Mutations in a minibinder against a Paenibacillus acyltransferase

A tyrosine on a strand near the N-terminus is the landmark of this site on a Paenibacillus acyltransferase. Around it lie a histidine and several aliphatic residues, while the far end of the chain contributes an arginine and a glutamate. All structures and changes in binding described here come from computation, not from experiment.

Target sequence: MSGKITLGSYIHVAAYSALYGGDQGIFIEDFANISSRVSIYSISDDYSGETMTNPMVPEKYKHVTSEPIRIEKHSLIGSGSIVMPGVTIREGSSFGAFSFIKNDSNEWSINAGIPSKELKKRSMQALVLEQKWLEERGGLE

Starting minibinder, 72 residues: GIFILVIRLSRRDLGTDIYAIRVPADASEATVERRARRALEDARRAAESRPPGDPQSPKNVTEIRAVIRRQN

Modelled complex:
């Protein structure tokens, strides 16, 4: 993990995942689950060929995108997925393995692919189960 | 402000998982200690309940660490 990264409660980030928060940051809310080998980039080089790339090149010759990433409550990011700058992964959305995530998701949606697309609605039962579990344990403590 | 309780669970040849739980900055020391103890127990229980042959099986766990730090 590098740069600005803000975590909520009951966050899981599995092994070999890389989070690059930069100055704008990666913001991860409660019960989000990031599987293994996920790469999250709040910073990206210019892929168009209009400017140079590479950290050894002076900034005046580059146009590096720097935008915040938000990963909202109960989202699930499948193993090997990539998240691009400025994306909001909205509450309850899930992504299959190896998803290329460059656009915002819809709440409680199931997504997959390169680039990722919504496949169908996701059950909201996790909210019911969260409430039941919190009542049984007396809160997040 | 907010403090964050970060738990690092390392497994042989499988890297390190990170779990995080927020703790309000105005929480008592007793509350902080209780949340840390509960979070460690939850992580240990999850690791111990994995089937043998599962890559996340407890026999591969080399370390479980908890750290409390300020989060802006």
């Amino acid at each position: 993990m590098s740069g600005k990264i803000t975590l909520g409660s009951y966050i899981h980030v599995a092994a070999y995942s890389a989070l690059y928060g930069g100055d704008q940051g990666i913001f991860i809310e409660d019960f989000a689950n990031i599987s293994s080998r996920v790469s999250i980039y709040s910073i990206s080089d210019d892929y168009s060929g209009e400017t140079m790339t590479n950290p050894m090149v002076p900034e005046k010759y580059k146009h590096v995108t720097s935008e915040p990433i938000r990963i909202e409550k109960h989202s699930l990011i499948g193993s090997g997925s990539i998240v691009m700058p400025g994306v909001t992964i909205r509450e309850g959305s899930s992504f299959g393995a190896f998803s290329f995530i460059k656009n915002d998701s819809n709440e409680w949606s199931i997504n997959a692919g390169i680039p990722s697309k919504e496949l169908k609605k996701r059950s909201m039962q996790a909210l019911v189960l969260e409430q039941k579990w919190l009542e049984e344990r007396g809160g997040l403590e | 402000g907010i403090f964050i309780l970060v738990i690092r669970l390392s497994r042989r040849d499988l890297g390190t998982d990170i779990y995080a739980i927020r703790v309000p900055a105005d929480a008592s020391e007793a509350t902080v200690e209780r949340r840390a103890r509960r979070a460690l127990e939850d992580a240990r229980r999850a690791a111990e309940s994995r089937p043998p042959g599962d890559p996340q099986s407890p026999k591969n766990v080399t370390e479980i660490r908890a750290v409390i730090r300020r989060q802006n």

The binder's second strand runs alongside the target, with Ile18 making backbone hydrogen bonds to target Val13, and Ala20 to target Tyr10 and Ile11. Its first helix faces target Arg137 and Glu141. Each round mutates the baseline, meaning the best design so far, and is compared with it.

Round 1 makes Ile21His, for a large predicted gain. Isoleucine at this second-strand position only rests against target Tyr10. Histidine keeps that contact and adds a hydrogen bond to the Tyr10 backbone, although binder Asp42 loses its own hydrogen bond to the tyrosine. The likely advantage is a ring that offers both a flat surface and a polar nitrogen. His21 joins the baseline.

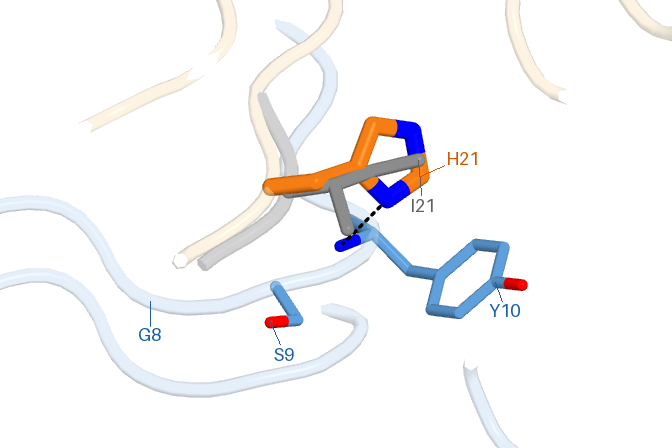
Ile21His beside target Gly8, Ser9 and Tyr10, with the old side chain gray, the new one orange and the target residues blue. These views use one predicted model apiece and draw its polar contacts as dashes; the text counts only contacts that most of the models share.

Round 2 combines Ile18Val with His21Val, and predicted affinity falls sharply. In the baseline, Ile18 touches target Met1 and His21 engages target Tyr10. The variant cannot be placed reliably on the target, so its contacts are unknown. Valine is shorter than isoleucine and lacks histidine's polar ring, so either mutation could contribute. Neither is kept.

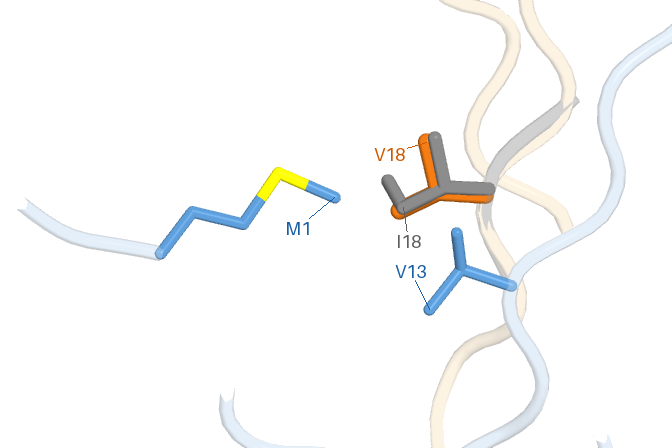
Ile18Val with target Met1 and Val13.

In round 3, Leu5Asn and Leu9Glu leave predicted binding about the same. These first-strand positions have no lasting contact with the target, whether hydrophobic or polar. Elsewhere, binder Ile4 leaves target Leu7, and binder Gln71 loses its hold on target Thr6 and the Leu7 backbone, which suggests that those contacts are dispensable. The baseline stands.

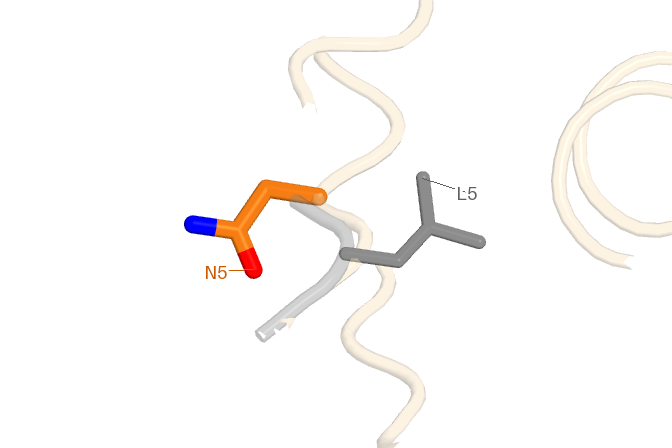
Leu5Asn, with the old binder laid onto the new pose and no target residue near enough to draw.

Round 4 tries Phe3Tyr alone, with essentially no predicted change. The mutation adds a hydroxyl to a ring on the first strand, but neither ring engages the target consistently, so the hydroxyl apparently finds no partner there. The baseline keeps phenylalanine.

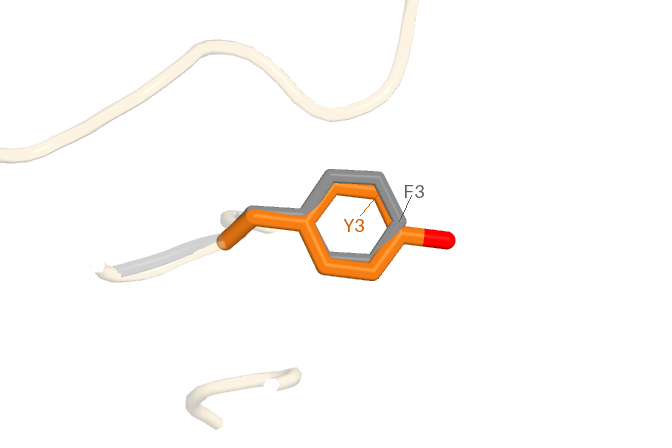
Phe3Tyr, with no target residue close enough to show.

Round 5 introduces Ile18Glu and His21Lys, and the variant is predicted to bind far worse. Glu18 preserves the backbone pairing with target Val13 but gives up the hydrophobic contact with Met1. Lys21 still lies against target Tyr10, yet loses the hydrogen bond to its backbone and brings a positive charge near target Arg137. Lost contacts and repulsion are both plausible causes, and the pair is discarded.

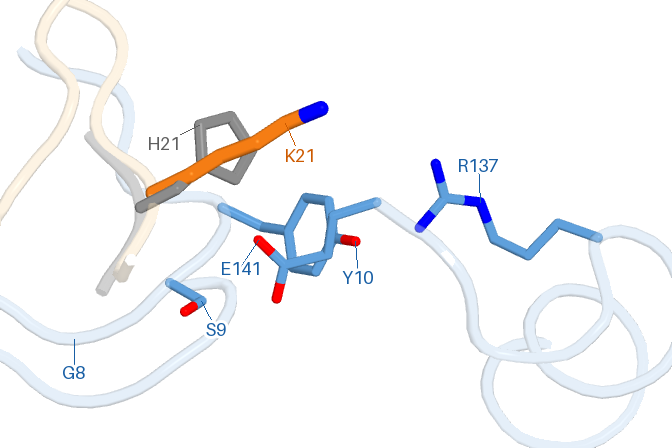
His21Lys with target Gly8, Ser9, Tyr10, Arg137 and Glu141.

Ala20Arg, in round 6, brings a large predicted loss. The alanine's methyl group nestles against target Leu7 and Ile11, just where the two backbones pair. No dependable bound structure emerges with arginine. A long, charged side chain probably cannot fit this hydrophobic spot without prying the strands apart, and Ala20 stays.

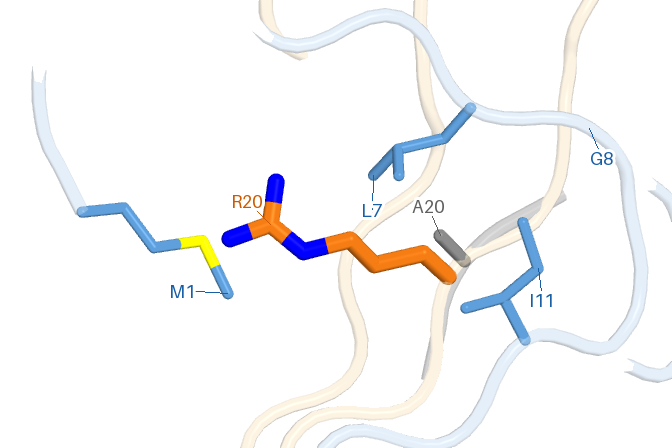
Ala20Arg with target Met1, Leu7, Gly8 and Ile11.

Round 7 makes Asp17Ala, and predicted affinity falls steeply. From the second strand, Asp17 hydrogen bonds to target His12 and the backbone of Ala15 while lying against His12 and Ala14. An alanine side chain cannot form those bonds, and the variant's placement on the target is uncertain. Because this is a single mutation, it points to the carboxylate as an anchor. The aspartate is retained.

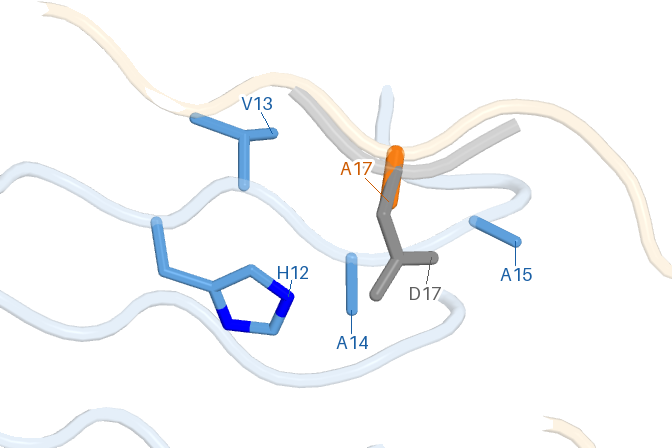
Asp17Ala with target His12, Val13, Ala14 and Ala15.

With Ala25Pro and Ala46Glu in round 8, predicted affinity holds roughly level. Proline restricts a binder loop and glutamate adds charge to the first helix, but neither position has a persistent target contact before or after. The mutations are not carried forward.

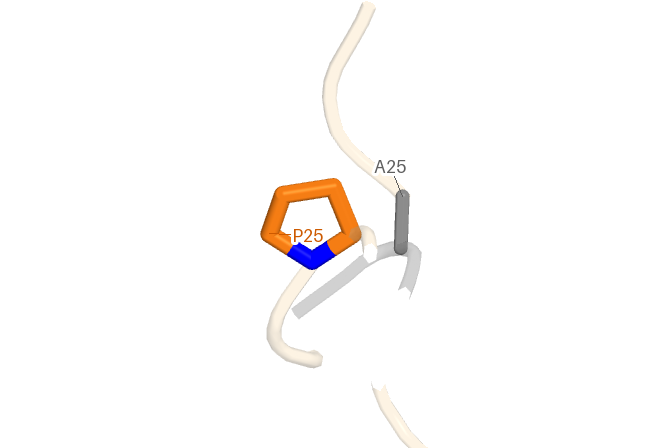
Ala25Pro, with no target residue within drawing range.

Round 9 pairs Leu14Gly with Arg37Glu, and the design is predicted to bind better. Leu14, at the start of the second strand, only grazes target Ala15 and Tyr16, and glycine just brushes Tyr16. Position 37 on the first helix makes no regular target contact with either charge. Binder Asp13, however, gains a hydrogen bond to target Tyr16. A flexible glycine next door may let it settle there, though the charge reversal cannot be ruled out as the cause. Both mutations enter the baseline.

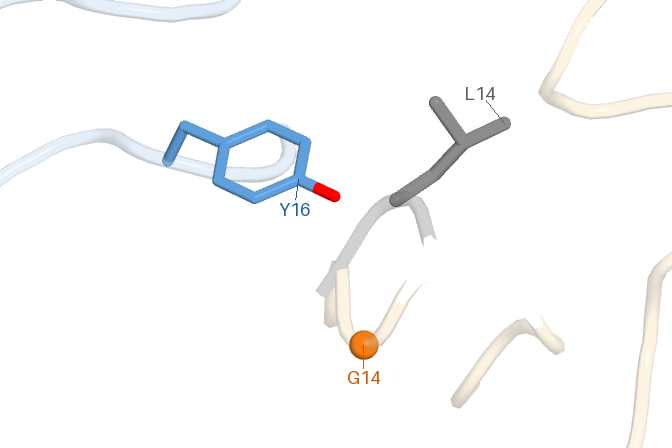
Leu14Gly near target Tyr16, with the old binder laid onto the new pose.

Round 10 combines Phe3Tyr with Asp54Ser, giving a predicted gain. Neither the first-strand ring nor loop position 54 holds a target contact before or after, but binder Arg35 now forms a salt bridge with target Glu141. The contacts do not explain how the mutations bring this about. Phe3Tyr made no difference on the earlier baseline, which hints at Asp54Ser or the combination. Both are carried forward.

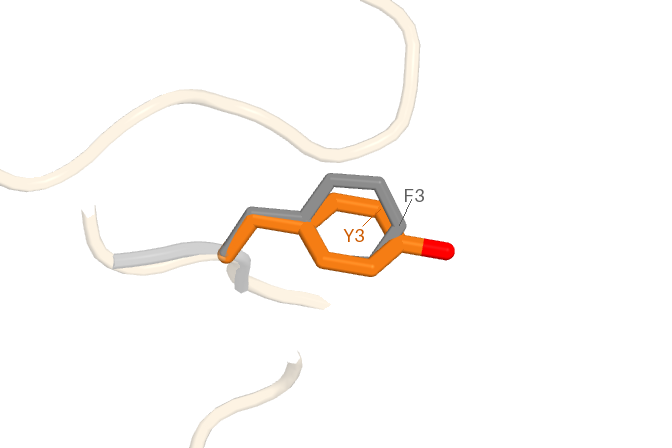
Phe3Tyr, with no target residue near enough to appear.

In round 11, Ile18Val and Arg22Leu produce a predicted loss. Val18 keeps isoleucine's contacts with target Met1 and Val13. Farther along the strand, Leu22 still touches target Gly8 and bonds through its backbone to Ser9, but it cannot replace the arginine's hydrogen bond to the target Leu7 backbone. That missing bond is a reasonable explanation, although the smaller valine may also cost something. The baseline is unchanged.

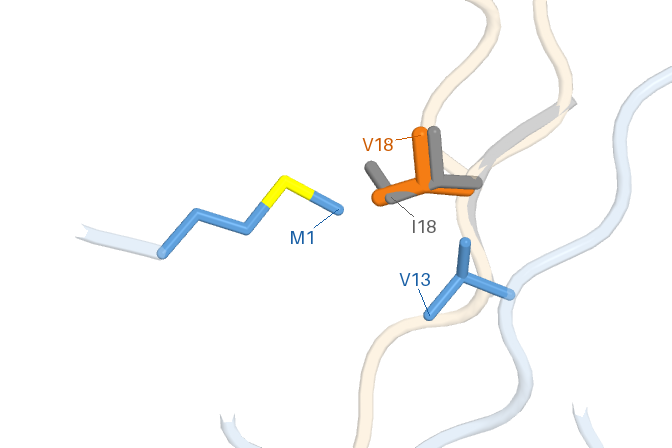
Ile18Val alongside target Met1 and Val13.

The round 12 variant, carrying Gly15Ser and Ala20Lys, is predicted to bind much worse. In the baseline, the Gly15 backbone bonds to target Tyr16 and Ala20 sits against target Leu7 and Ile11. The variant has no trustworthy bound arrangement to compare. Lysine probably meets the same difficulty as arginine at position 20, though the serine's share is unknown. Both are dropped.

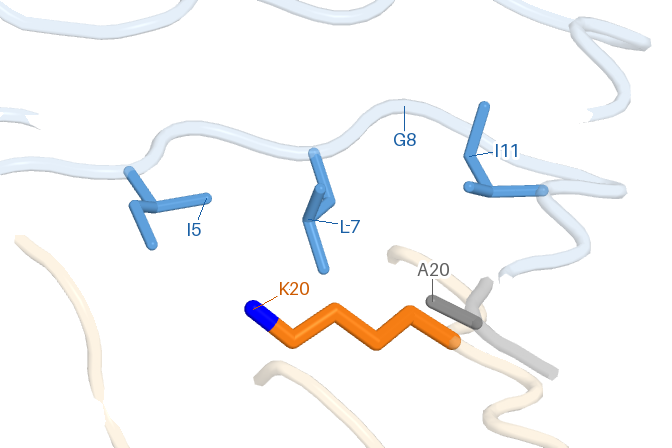
Ala20Lys with target Ile5, Leu7, Gly8 and Ile11, the variant laid onto the earlier design's pose.

Round 13 makes Asp13Leu and Ile18Met, and predicted affinity falls. In the binder loop, Leu13 retains the backbone hydrogen bond to target Tyr16 but loses the one made by the aspartate side chain. Met18 keeps isoleucine's contacts and also leans on target Val13. Binder Tyr3 now engages target Leu7 and binder His21 touches target Ser9, while binder Ile4 and Gln71 lose contacts around target Thr6 and Leu7. The new contacts apparently do not repay the lost ones, and neither mutation is adopted.

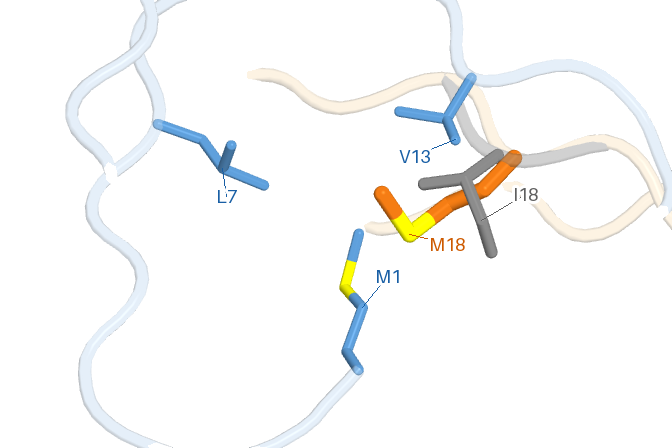
Ile18Met with target Met1, Leu7 and Val13.

Ala20Val and Arg38Tyr, in round 14, are predicted to bind about as well as the baseline. Val20 maintains the backbone pairing and touches target Leu7, but no longer rests against Ile11. On the helix, Arg38 bonds to the target Arg137 backbone despite their like charges, whereas Tyr38 lies against target Leu140, whose backbone gains a hydrogen bond from binder Arg35. Meanwhile, binder His21 loses its hydrogen bond to target Tyr10, and binder Ile4 and Ile18 part from target Leu7 and Met1. Relief of repulsion may offset a poorer strand fit. The baseline stays as it is.

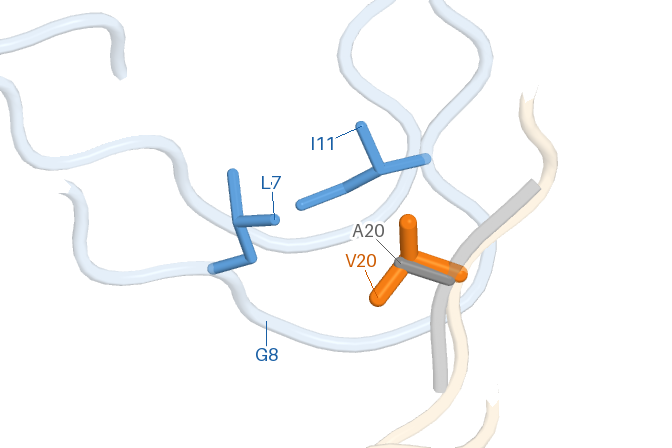
Ala20Val with target Leu7, Gly8 and Ile11.

Round 15 joins Asp17Glu to Ala20Ile, for a large predicted loss. Glu17 still hydrogen bonds to target His12 but no longer lies against it, and it touches Ala15 without bonding to its backbone. Ile20 keeps alanine's contacts, yet binder His21 loses its hydrogen bond to target Tyr10 and binder Ile4 leaves target Leu7. Both mutations preserve chemical character while adding size, which suggests a tight fit along this strand. Their effects cannot be separated, and both are set aside.

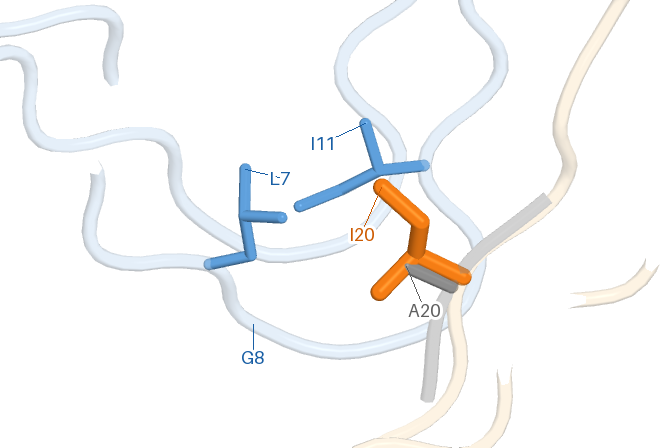
Ala20Ile with target Leu7, Gly8 and Ile11.

In round 16, the design with Ile4Val and His21Phe is predicted to bind worse. On the first strand, the shorter Val4 scarcely reaches target Leu7, which isoleucine contacts. Phe21 keeps a ring against target Tyr10 but cannot hydrogen bond to its backbone. Binder Asp42 regains its bond to that tyrosine, and binder Arg22 forms a salt bridge with target Asp30, apparently without making up the difference. The result fits a preference for histidine's polar ring, though Val4 may contribute. Neither mutation is kept.

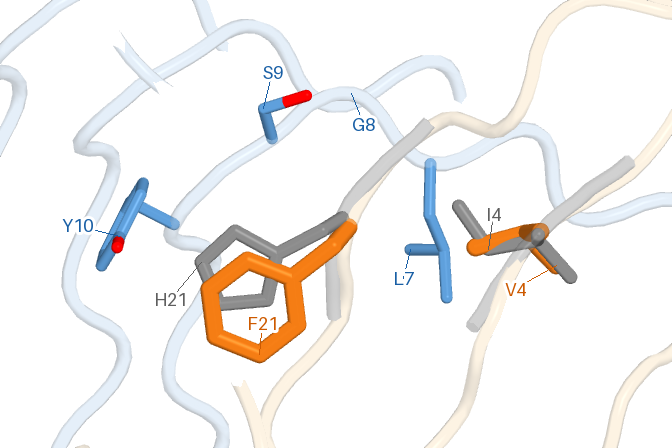
His21Phe and Ile4Val with target Leu7, Gly8, Ser9 and Tyr10.

The best design overall is the one from round 10, carrying Phe3Tyr, Leu14Gly, Ile21His, Arg37Glu and Asp54Ser. It is predicted to bind far better than the starting design, and its interface is modelled with confidence.

Final sequence: GIYILVIRLSRRDGGTDIYAHRVPADASEATVERRAERALEDARRAAESRPPGSPQSPKNVTEIRAVIRRQN

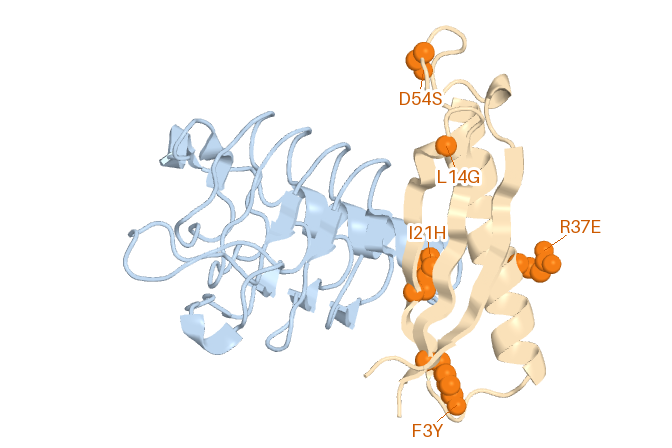
The whole final complex, with the target pale blue, the binder pale orange and the side chains that differ from the start as orange spheres.

For this target, the predictions favor a binder strand that pairs with the target backbone from Tyr10 to Val13 and carries closely fitted side chains. Single mutations give the clearest evidence at three binder positions. Position 17 favors aspartate, bonding to target His12 and Ala15. Position 20 favors a small nonpolar residue, such as alanine, against target Leu7 and Ile11. Position 21 favors histidine, which both touches target Tyr10 and bonds to its backbone.

Paired mutations give weaker support to binder Asp13 beside target Tyr16, a hydrophobic Ile18 beside target Met1, and Arg22 reaching the target Leu7 backbone. On the binder helix, Arg35 and Asp42 complement the charges of target Glu141 and Arg137, though neither is tested directly. The predictions argue against long, charged residues at position 20 and against removing the carboxylate at 17. Less certainly, they also disfavor enlarging 17 and 20 together, placing glutamate at 18, or trading His21 for lysine or a purely hydrophobic side chain.